The target is a DUF1902 domain-containing protein from Gammaproteobacteria.

Target sequence: MQIPTEVASSVGQPRLASVSEPRHRALTVQLTLEPQRPRSRKPHQARTVIEAHCLKPFEMEQQNNGDYHIEVPATSDEQLDEMMDDLIDETHRIASDKACWVETLITDPATGQAWD

Starting binder, a nanobody numbered sequentially along its chain: QVQLQESGGGLVQAGGSLRLSCAASGREVINFPVGWFRQAPGKEREFVAAISYFSSRTKYVDSVKGRFTISRDNSKNTVYLEMNSLKPEDTAVYYCGASRTFSAAGENSDAVDYWGQGTQVTVSS

Backbone model:
Amino acid sequence: MQIPTEVASSVGQPRLASVSEPRHRALTVQLTLEPQRPRSRKPHQARTVIEAHCLKPFEMEQQNNGDYHIEVPATSDEQLDEMMDDLIDETHRIASDKACWVETLITDPATGQAWD
Amino acid sequence: QVQLQESGGGLVQAGGSLRLSCAASGREVINFPVGWFRQAPGKEREFVAAISYFSSRTKYVDSVKGRFTISRDNSKNTVYLEMNSLKPEDTAVYYCGASRTFSAAGENSDAVDYWGQGTQVTVSS
């Protein structure tokens, strides 16, 4: 039989509920950027912005084949899904702003899940 | 933890502009969806604007649409609220709050996981 915690009310203010600790998900991001005009340097500019805004916050590492590895802290599958969909939409917006086409594919190699 | 600190508040004449900042710090600092809320004396805290993880989605309360712009710079872990054409009824303490999902951001203050300390905005007539 456990002692009720009402004694805690005489100790001080109740603590705020803490947020669940996020779990890191190791994901692969493939970015295929093409300029809307030939010989443009705009794909390099778009890639630089995407890296800084979308990927570097997740301890980005670029692989030898040009793909990216990121470590995404997420507290639930719902948050991860929403976050990855938002990331993909933003890569499209950045590419469009730089007159580029982009295909963004994110995969979780541990589960086989993909976002595009 | 995530710690949030607002800045940029002050006194401004009606019709003027201010830019608020919400800087995030701590371990596991990521681009959580962020909302701006405001509270005038004797009133409940009300939603103002929200921005998604990577900026692709935003929301605004109708009374500020066209006057306020929310934005973020994830390289600086900072969310901004640019407030133009300020009115005396915009006078309040402005708070930034971080939520785990964008779908929950801006619905009510109960969905906010982390709050800043607030910054006072006063718009004189």
């Amino acid at each position: 039989m456990q002692i009720p915690t009402e004694v805690a009310s005489s100790v001080g203010q109740p603590r705020l509920a803490s947020v669940s600790e996020p779990r890191h998900r190791a994901l692969t991001v493939q970015l295929t950027l093409e300029p809307q005009r030939p010989r443009s340097r705009k794909p390099h500019q778009a890639r630089t912005v995407i890296e800084a805004h979308c990927l570097k916050p997740f301890e980005m590492e670029q692989q030898n084949n040009g793909d990216y590895h990121i470590e995404v802290p997420a507290t639930s599958d719902e948050q991860l899904d929403e976050m990855m969909d938002d990331l993909i939409d933003e890569t499209h917006r950045i590419a469009s702003d730089k007159a580029c086409w982009v295909e963004t594919l994110i995969t979780d190699p541990a589960t086989g899940q993909a976002w595009d | 933890q995530v710690q949030l600190q607002e800045s940029g508040g002050g006194l401004v004449q009606a019709g003027g502009s201010l830019r608020l900042s919400c800087a995030a710090s701590g371990r596991e600092v990521i681009n959580f969806p962020v909302g701006w809320f405001r509270q005038a004396p004797g009133k409940e805290r009300e939603f103002v604007a929200a921005i998604s993880y990577f900026s692709s989605r935003t929301k605004y309360v109708d009374s500020v649409k066209g006057r306020f712009t929310i934005s973020r710079d994830n390289s600086k872990n900072t969310v901004y609220l640019e407030m133009n054409s300020l009115k005396p009824e915009d006078t309040a303490v402005y708070y930034c709050g971080a939520s785990r999902t964008f779908s929950a951001a801006g619905e009510n203050s109960d969905a906010v996981d982390y709050w800043g300390q607030g910054t006072q905005v006063t718009v004189s007539s």

All structures and outcomes here come from computation, and none has been measured in an experiment.

## Variant 1: S56A and N108E

Would the binder substitutions S56A and N108E be likely to compromise its hold on the target?

Result: Unlikely; the hold is predicted to tighten. In CDR2, S56 hydrogen-bonds to target D86 and rests against target D89 and E90. A56 gives up the hydroxyl but lies against all three helical residues and gains a backbone hydrogen bond to E90. The binder shifts, and its I30 leaves target P73.

Position 108, in CDR3, makes no lasting contact in either form. A closer fit of alanine to the helix is a plausible cause, though neither substitution is tested alone. Both enter the baseline.

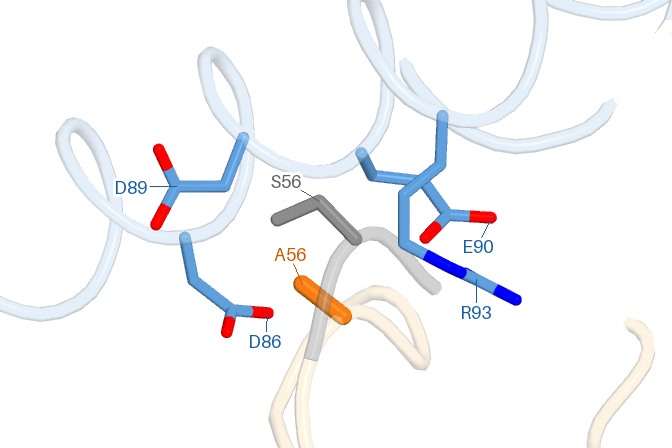
S56A beside target D86, D89, E90 and R93, with the old side chain gray, the new one orange and target residues blue. Only one of the repeated predictions is pictured each time, with dashes for its possible hydrogen bonds; the discussion ignores those that don't recur across predictions.

## Variant 2: R100Y and F102K

How would you characterise the binding outcome of R100Y with F102K?

Result: Binding is predicted to be impaired, so the baseline stays. In CDR3, Y100 keeps the arginine's contact with target V19 and its backbone hydrogen bond to target Q79. F102 only grazes target E82, and K102 finds no stable partner.

As the binder shifts, its I30 regains target P73, while its framework residue N74 loses a hydrogen bond to the backbone of target H53. That loss may contribute, but the contacts offer no clear explanation.

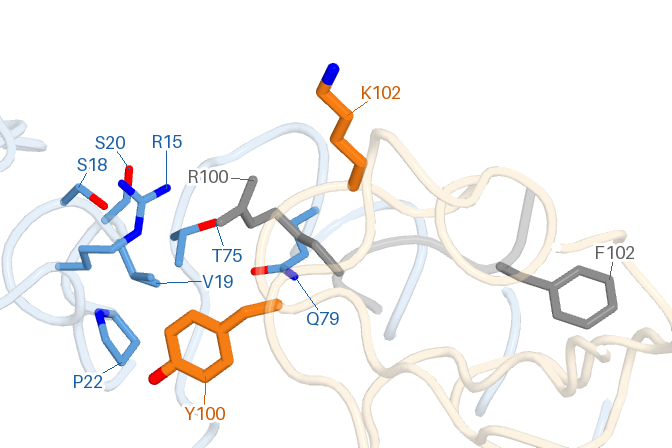
R100Y and F102K, with target residues including V19, P22 and Q79.

## Variant 3: E28Y and N31D

Relative to the baseline, is the variant with E28Y and N31D a tighter or a looser binder?

Result: Looser, by prediction, and it is set aside. In CDR1, E28 hydrogen-bonds to target H24, whereas Y28 leans on target P22. N31 sits against target F58, which D31 hardly reaches. Binder D113 gains a contact with target V19. The cost could come from the lost hydrogen bond, from placing a charge beside a nonpolar ring, or from both.

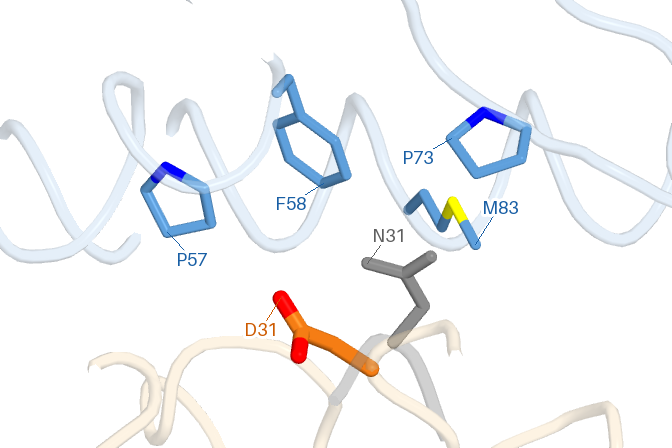
N31D near target P57, F58, P73 and M83.

## Variant 4: Y53L and S109A

What do Y53L and S109A do to the binder's affinity for the target?

Result: They lower predicted affinity sharply, and neither is kept. In the baseline, Y53 of CDR2 lies across target Q79, E82, M83 and D86, hydrogen-bonding to E82 and, through its backbone, to D86. S109 in CDR3 has no regular contact.

The variant cannot be placed reliably on the target, so its contacts are unknown. Leucine may cover too little of the helix to replace an aromatic ring, although S109A could also play a part.

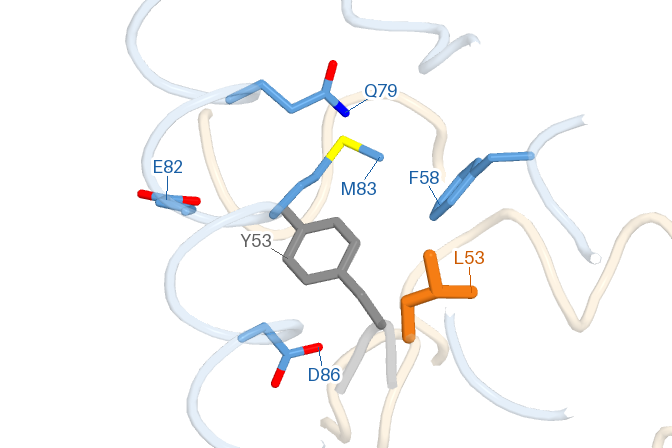
Y53L with target F58, Q79, E82, M83 and D86.

## Variant 5: S55G

Is S55G likely to weaken the binder's grip on the target?

Result: Unlikely; the modelled grip tightens, and G55 joins the baseline. This CDR2 position trades serine's hydrogen bond to target H53 for a backbone hydrogen bond to target D86. The gain comes even though binder F54 loses touch with target M83 and binder N74 loses its bond to the target H53 backbone. Glycine takes little room and allows backbone angles that other residues disfavor, which may help the loop settle against the helix.

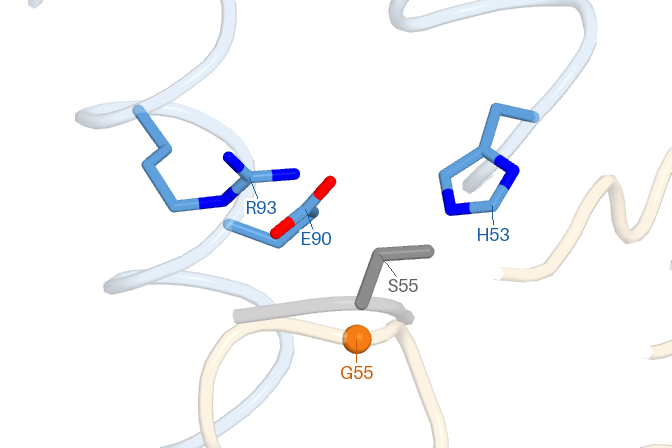
S55G alongside target H53, E90 and R93.

## Variant 6: Y53W and E108I

What is the binding outcome of Y53W with E108I?

Result: Predicted binding improves, and both substitutions are carried forward. Like the tyrosine, W53 covers target Q79, E82 and M83 and makes a backbone hydrogen bond to target D86, but it lacks the hydrogen bond to E82. Binder A56 gains a backbone bond to target D86, and binder N74 recovers its bond to target H53.

Position 108 still has no persistent contact. This suggests that a broad ring at 53 matters more than a hydroxyl, though the pairing leaves the credit uncertain.

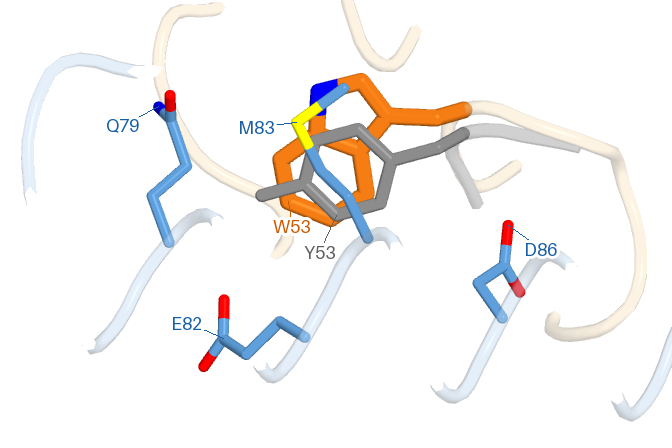
Y53W against target Q79, E82, M83 and D86.

## Variant 7: S52K and F54W

Does the variant with S52K and F54W bind more tightly or more loosely than the baseline?

Result: Far more loosely, by prediction, with no dependable bound structure. In the baseline's CDR2, S52 hydrogen-bonds to target D86. F54 nestles among target C54, F58, M83, D86, L87 and E90, with backbone hydrogen bonds to target H53 and D86. Both replacements are larger, so crowding at either site could be responsible, even though lysine's charge complements aspartate. Neither is kept.

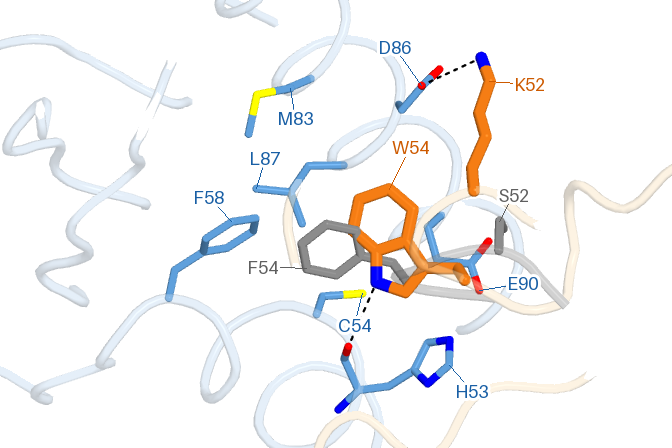
F54W and S52K, with target residues including F58, M83, D86 and L87.

## Variant 8: F54H

What does F54H do to affinity for the target?

Result: It greatly lowers computed affinity, and the baseline stands. No convincing complex emerges, and this time position 54 alone is responsible. Histidine is aromatic, but smaller and more polar than phenylalanine. It probably suits the nonpolar patch of target C54, F58, M83 and L87 poorly.

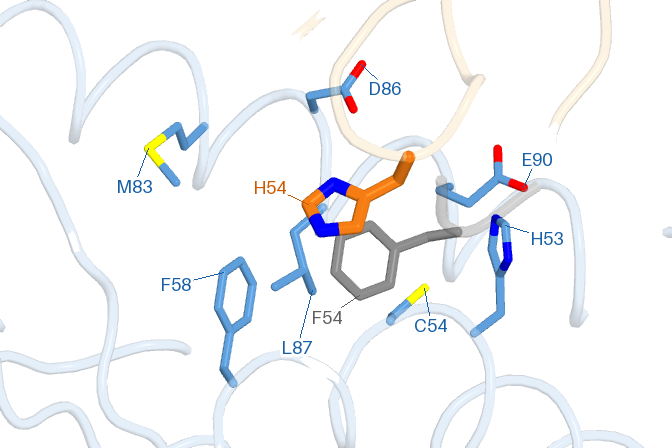
F54H among target H53, C54, F58, M83, D86, L87 and E90.

## Variant 9: F54P and G55T

Would F54P with G55T be likely to compromise the binder's hold?

Result: Yes, the predicted hold is much weaker, and the pair is dropped. The variant's position on the target is uncertain. Proline removes the ring that meets the nonpolar patch and restricts a backbone that hydrogen-bonds to target H53 and D86. Threonine adds a branched side chain where G55 just brushes target D86 and E90. Either could distort the loop.

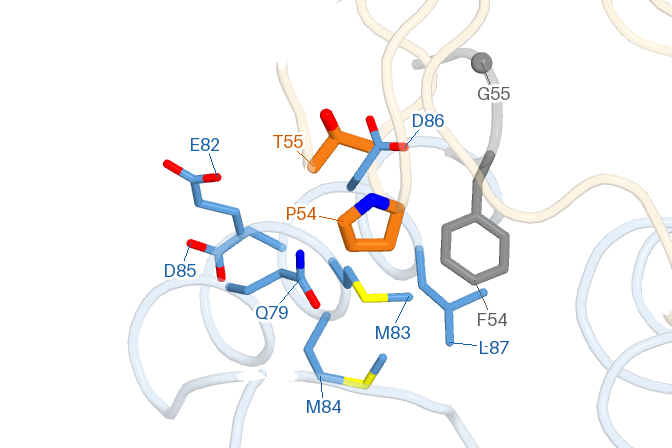
F54P and G55T laid onto the baseline pose, beside target Q79 and E82 through L87.

## Variant 10: E28P and G55K

How would you describe binding after E28P and G55K?

Result: It is predicted to be severely impaired, with no trustworthy placement, so the baseline is unchanged. Binder E28 has no consistent target contact in this baseline, but proline could reshape CDR1. Lysine at 55 might seem to suit the acidic target D86 and E90 nearby, yet it sacrifices glycine's small size and flexibility. The two effects cannot be separated.

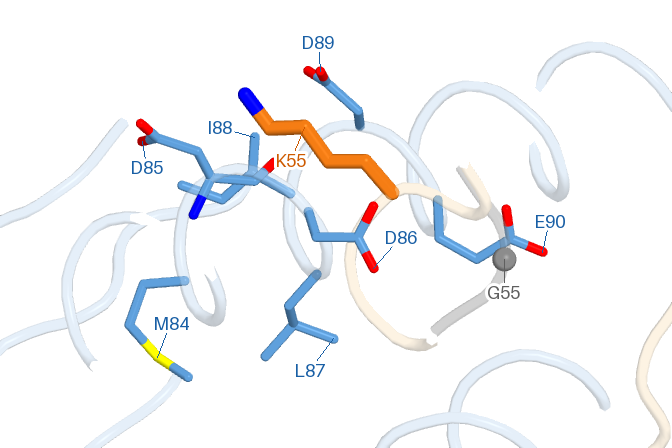
G55K laid onto the baseline pose, beside target M84 through E90.

## Variant 11: S52T

Compared with the baseline, is the S52T variant a tighter or a looser binder?

Result: Neither; predicted affinity is about the same, and S52 stays. Threonine preserves the hydrogen bond to target D86 and adds some packing against that residue. The small hydroxyl-bearing side chain appears to be what counts, with the extra methyl group tolerated but of no evident benefit.

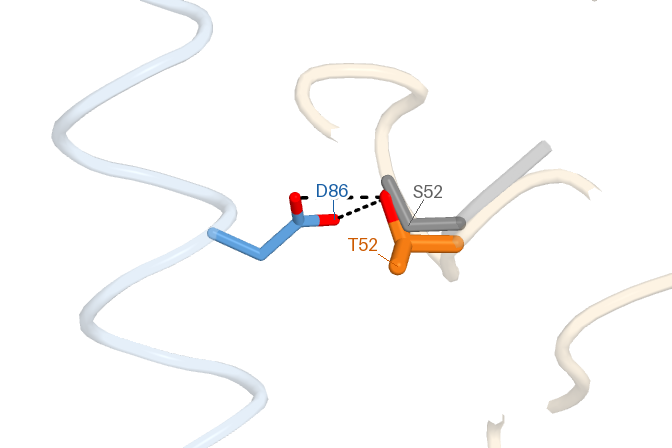
S52T next to target D86.

## Variant 12: S52D

What effect does S52D have on the binder's affinity?

Result: It lowers predicted affinity steeply and is not adopted. D52 still touches target D86, but the hydrogen bond gives way to two negative charges close together. The binder shifts, and its A56 no longer rests against target D86. Since threonine is tolerated here, repulsion is a likelier cause than size.

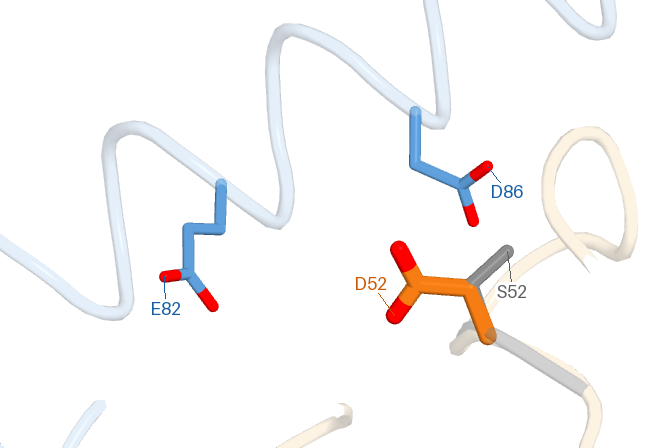
S52D near target E82 and D86, with the old binder laid onto the new pose.

## Variant 13: F54L and G55D

Are F54L and G55D likely to loosen the binder's hold on the target?

Result: Yes, a large loss is predicted, and neither is retained. With no reliable complex, the cause can only be inferred. Leucine is hydrophobic but lacks the flat ring that F54 sets against target F58, M83 and L87. Aspartate replaces the flexible G55 and would bring negative charge near target D86 and E90.

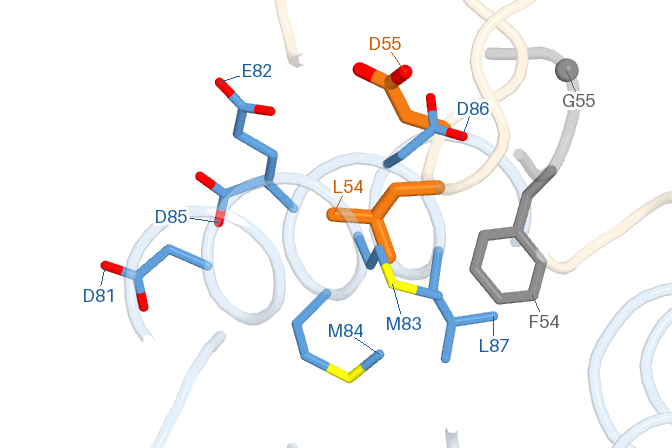
F54L and G55D laid onto the baseline pose, beside target D81 through L87.

## Variant 14: E28F and G55I

How would you characterise the effect of E28F and G55I on binding?

Result: Modelled binding is heavily impaired, and the baseline holds. No bound arrangement can be assigned with confidence. Binder E28 has no stable contact to lose, whereas G55 skims target D86 and E90. Bulky, branched isoleucine may not fit this turn of CDR2, though an effect of F28 cannot be excluded.

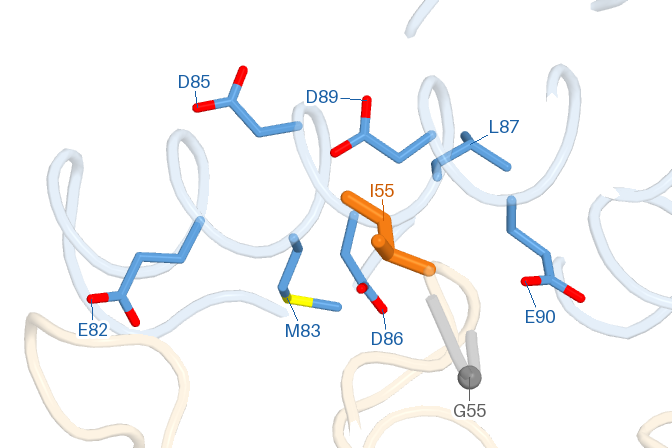
G55I laid onto the baseline pose, with target residues including D86, D89 and E90.

## Variant 15: S52D and F54L

Is the variant with S52D and F54L a tighter or a looser binder than the baseline?

Result: Much looser, as predicted, and it is discarded. Its contacts cannot be established. S52D is already damaging alone, where it removes the hydrogen bond to target D86. Leucine in place of the F54 ring does not rescue it, but this pairing says little about leucine itself.

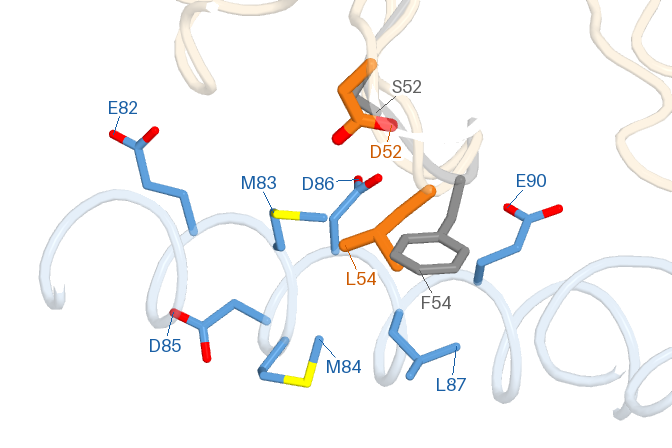
F54L and S52D laid onto the baseline pose, beside target E82 through L87 and E90.

## Variant 16: R57P

What does R57P do to the binder's affinity?

Result: It lowers expected affinity drastically, so R57 remains. This CDR2 arginine forms salt bridges with target D86 and D89. Proline cannot form these, and it also constrains the backbone. The variant has no credible placement, which could reflect the lost charge, a changed loop shape or both.

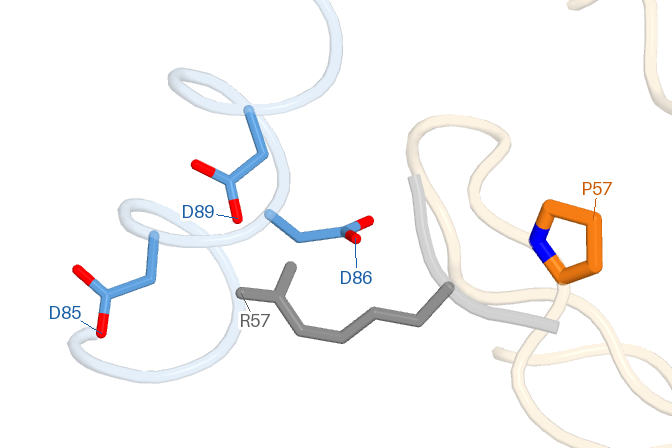
R57P laid onto the baseline pose, beside target D85, D86 and D89.

## Variant 17: S52D and R57Y

Would S52D with R57Y be likely to compromise the binder's grip?

Result: Yes, the computed grip is far weaker, with no well-defined complex, and the baseline is kept. S52 and R57 both engage target D86, and R57 also reaches target D89. The variant adds a negative charge and removes a positive one, probably a poor match for this acidic surface. Because S52D is harmful alone, tyrosine's share is unknown.

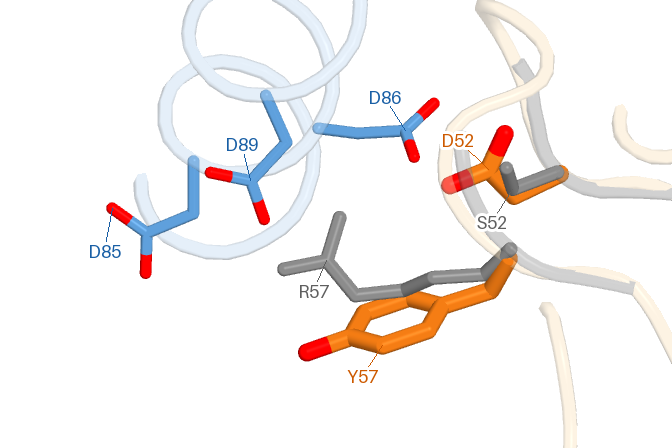
R57Y and S52D laid onto the baseline pose, beside target D85, D86 and D89.

## Variant 18: F54N and A56Y

What binding outcome follows from F54N and A56Y?

Result: Predicted binding is greatly impaired, and neither substitution is taken up. The variant cannot be docked with confidence. Asparagine offers a small polar group to the nonpolar patch that F54 occupies, echoing F54H. A56 fits closely against target D86, D89 and E90, with backbone bonds to D86 and E90, so tyrosine may also be too large.

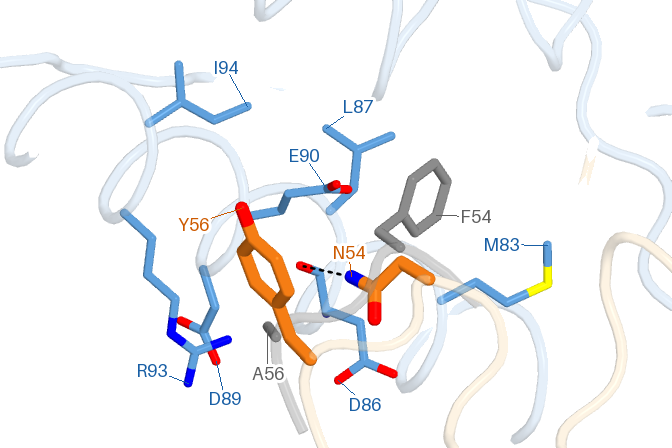
F54N and A56Y, with target residues including M83, D86, L87, D89 and E90.

## The best design

The best design is variant 6, which carries Y53W, S55G, S56A and N108I relative to the start. It is predicted to bind far better than the starting nanobody, and its interface is modelled with confidence.

Final sequence: QVQLQESGGGLVQAGGSLRLSCAASGREVINFPVGWFRQAPGKEREFVAAISWFGARTKYVDSVKGRFTISRDNSKNTVYLEMNSLKPEDTAVYYCGASRTFSAAGEISDAVDYWGQGTQVTVSS

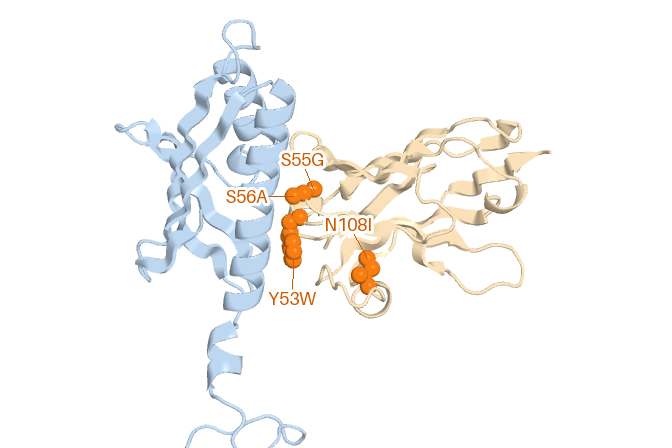
The whole final complex, with the target pale blue, the binder pale orange and side chains that differ from the start as orange spheres.

## What this target wants from a binder

The predictions favor an interface carried by CDR2, set against the target's helical residues from Q79 to E90. Binder position 54 is best served by phenylalanine, which meets the nonpolar patch. Position 53 appears to want a broad aromatic ring, with tryptophan in the best design. The acidic target D86 and D89 are matched by serine or threonine at binder position 52 and arginine at 57. Glycine at 55 and alanine at 56 seem to let the backbone approach closely enough to hydrogen-bond to the helix.

Around this core, binder I30 and N31 touch target loops, N74 and S75 meet target H53 and A52 respectively, and R100 makes a backbone bond to target Q79.

The predictions argue most directly against aspartate at binder position 52, histidine at 54 and proline at 57. Paired substitutions also suggest, less conclusively, avoiding lysine at 52, leucine at 53, other replacements of F54, and larger side chains at 55 or 56.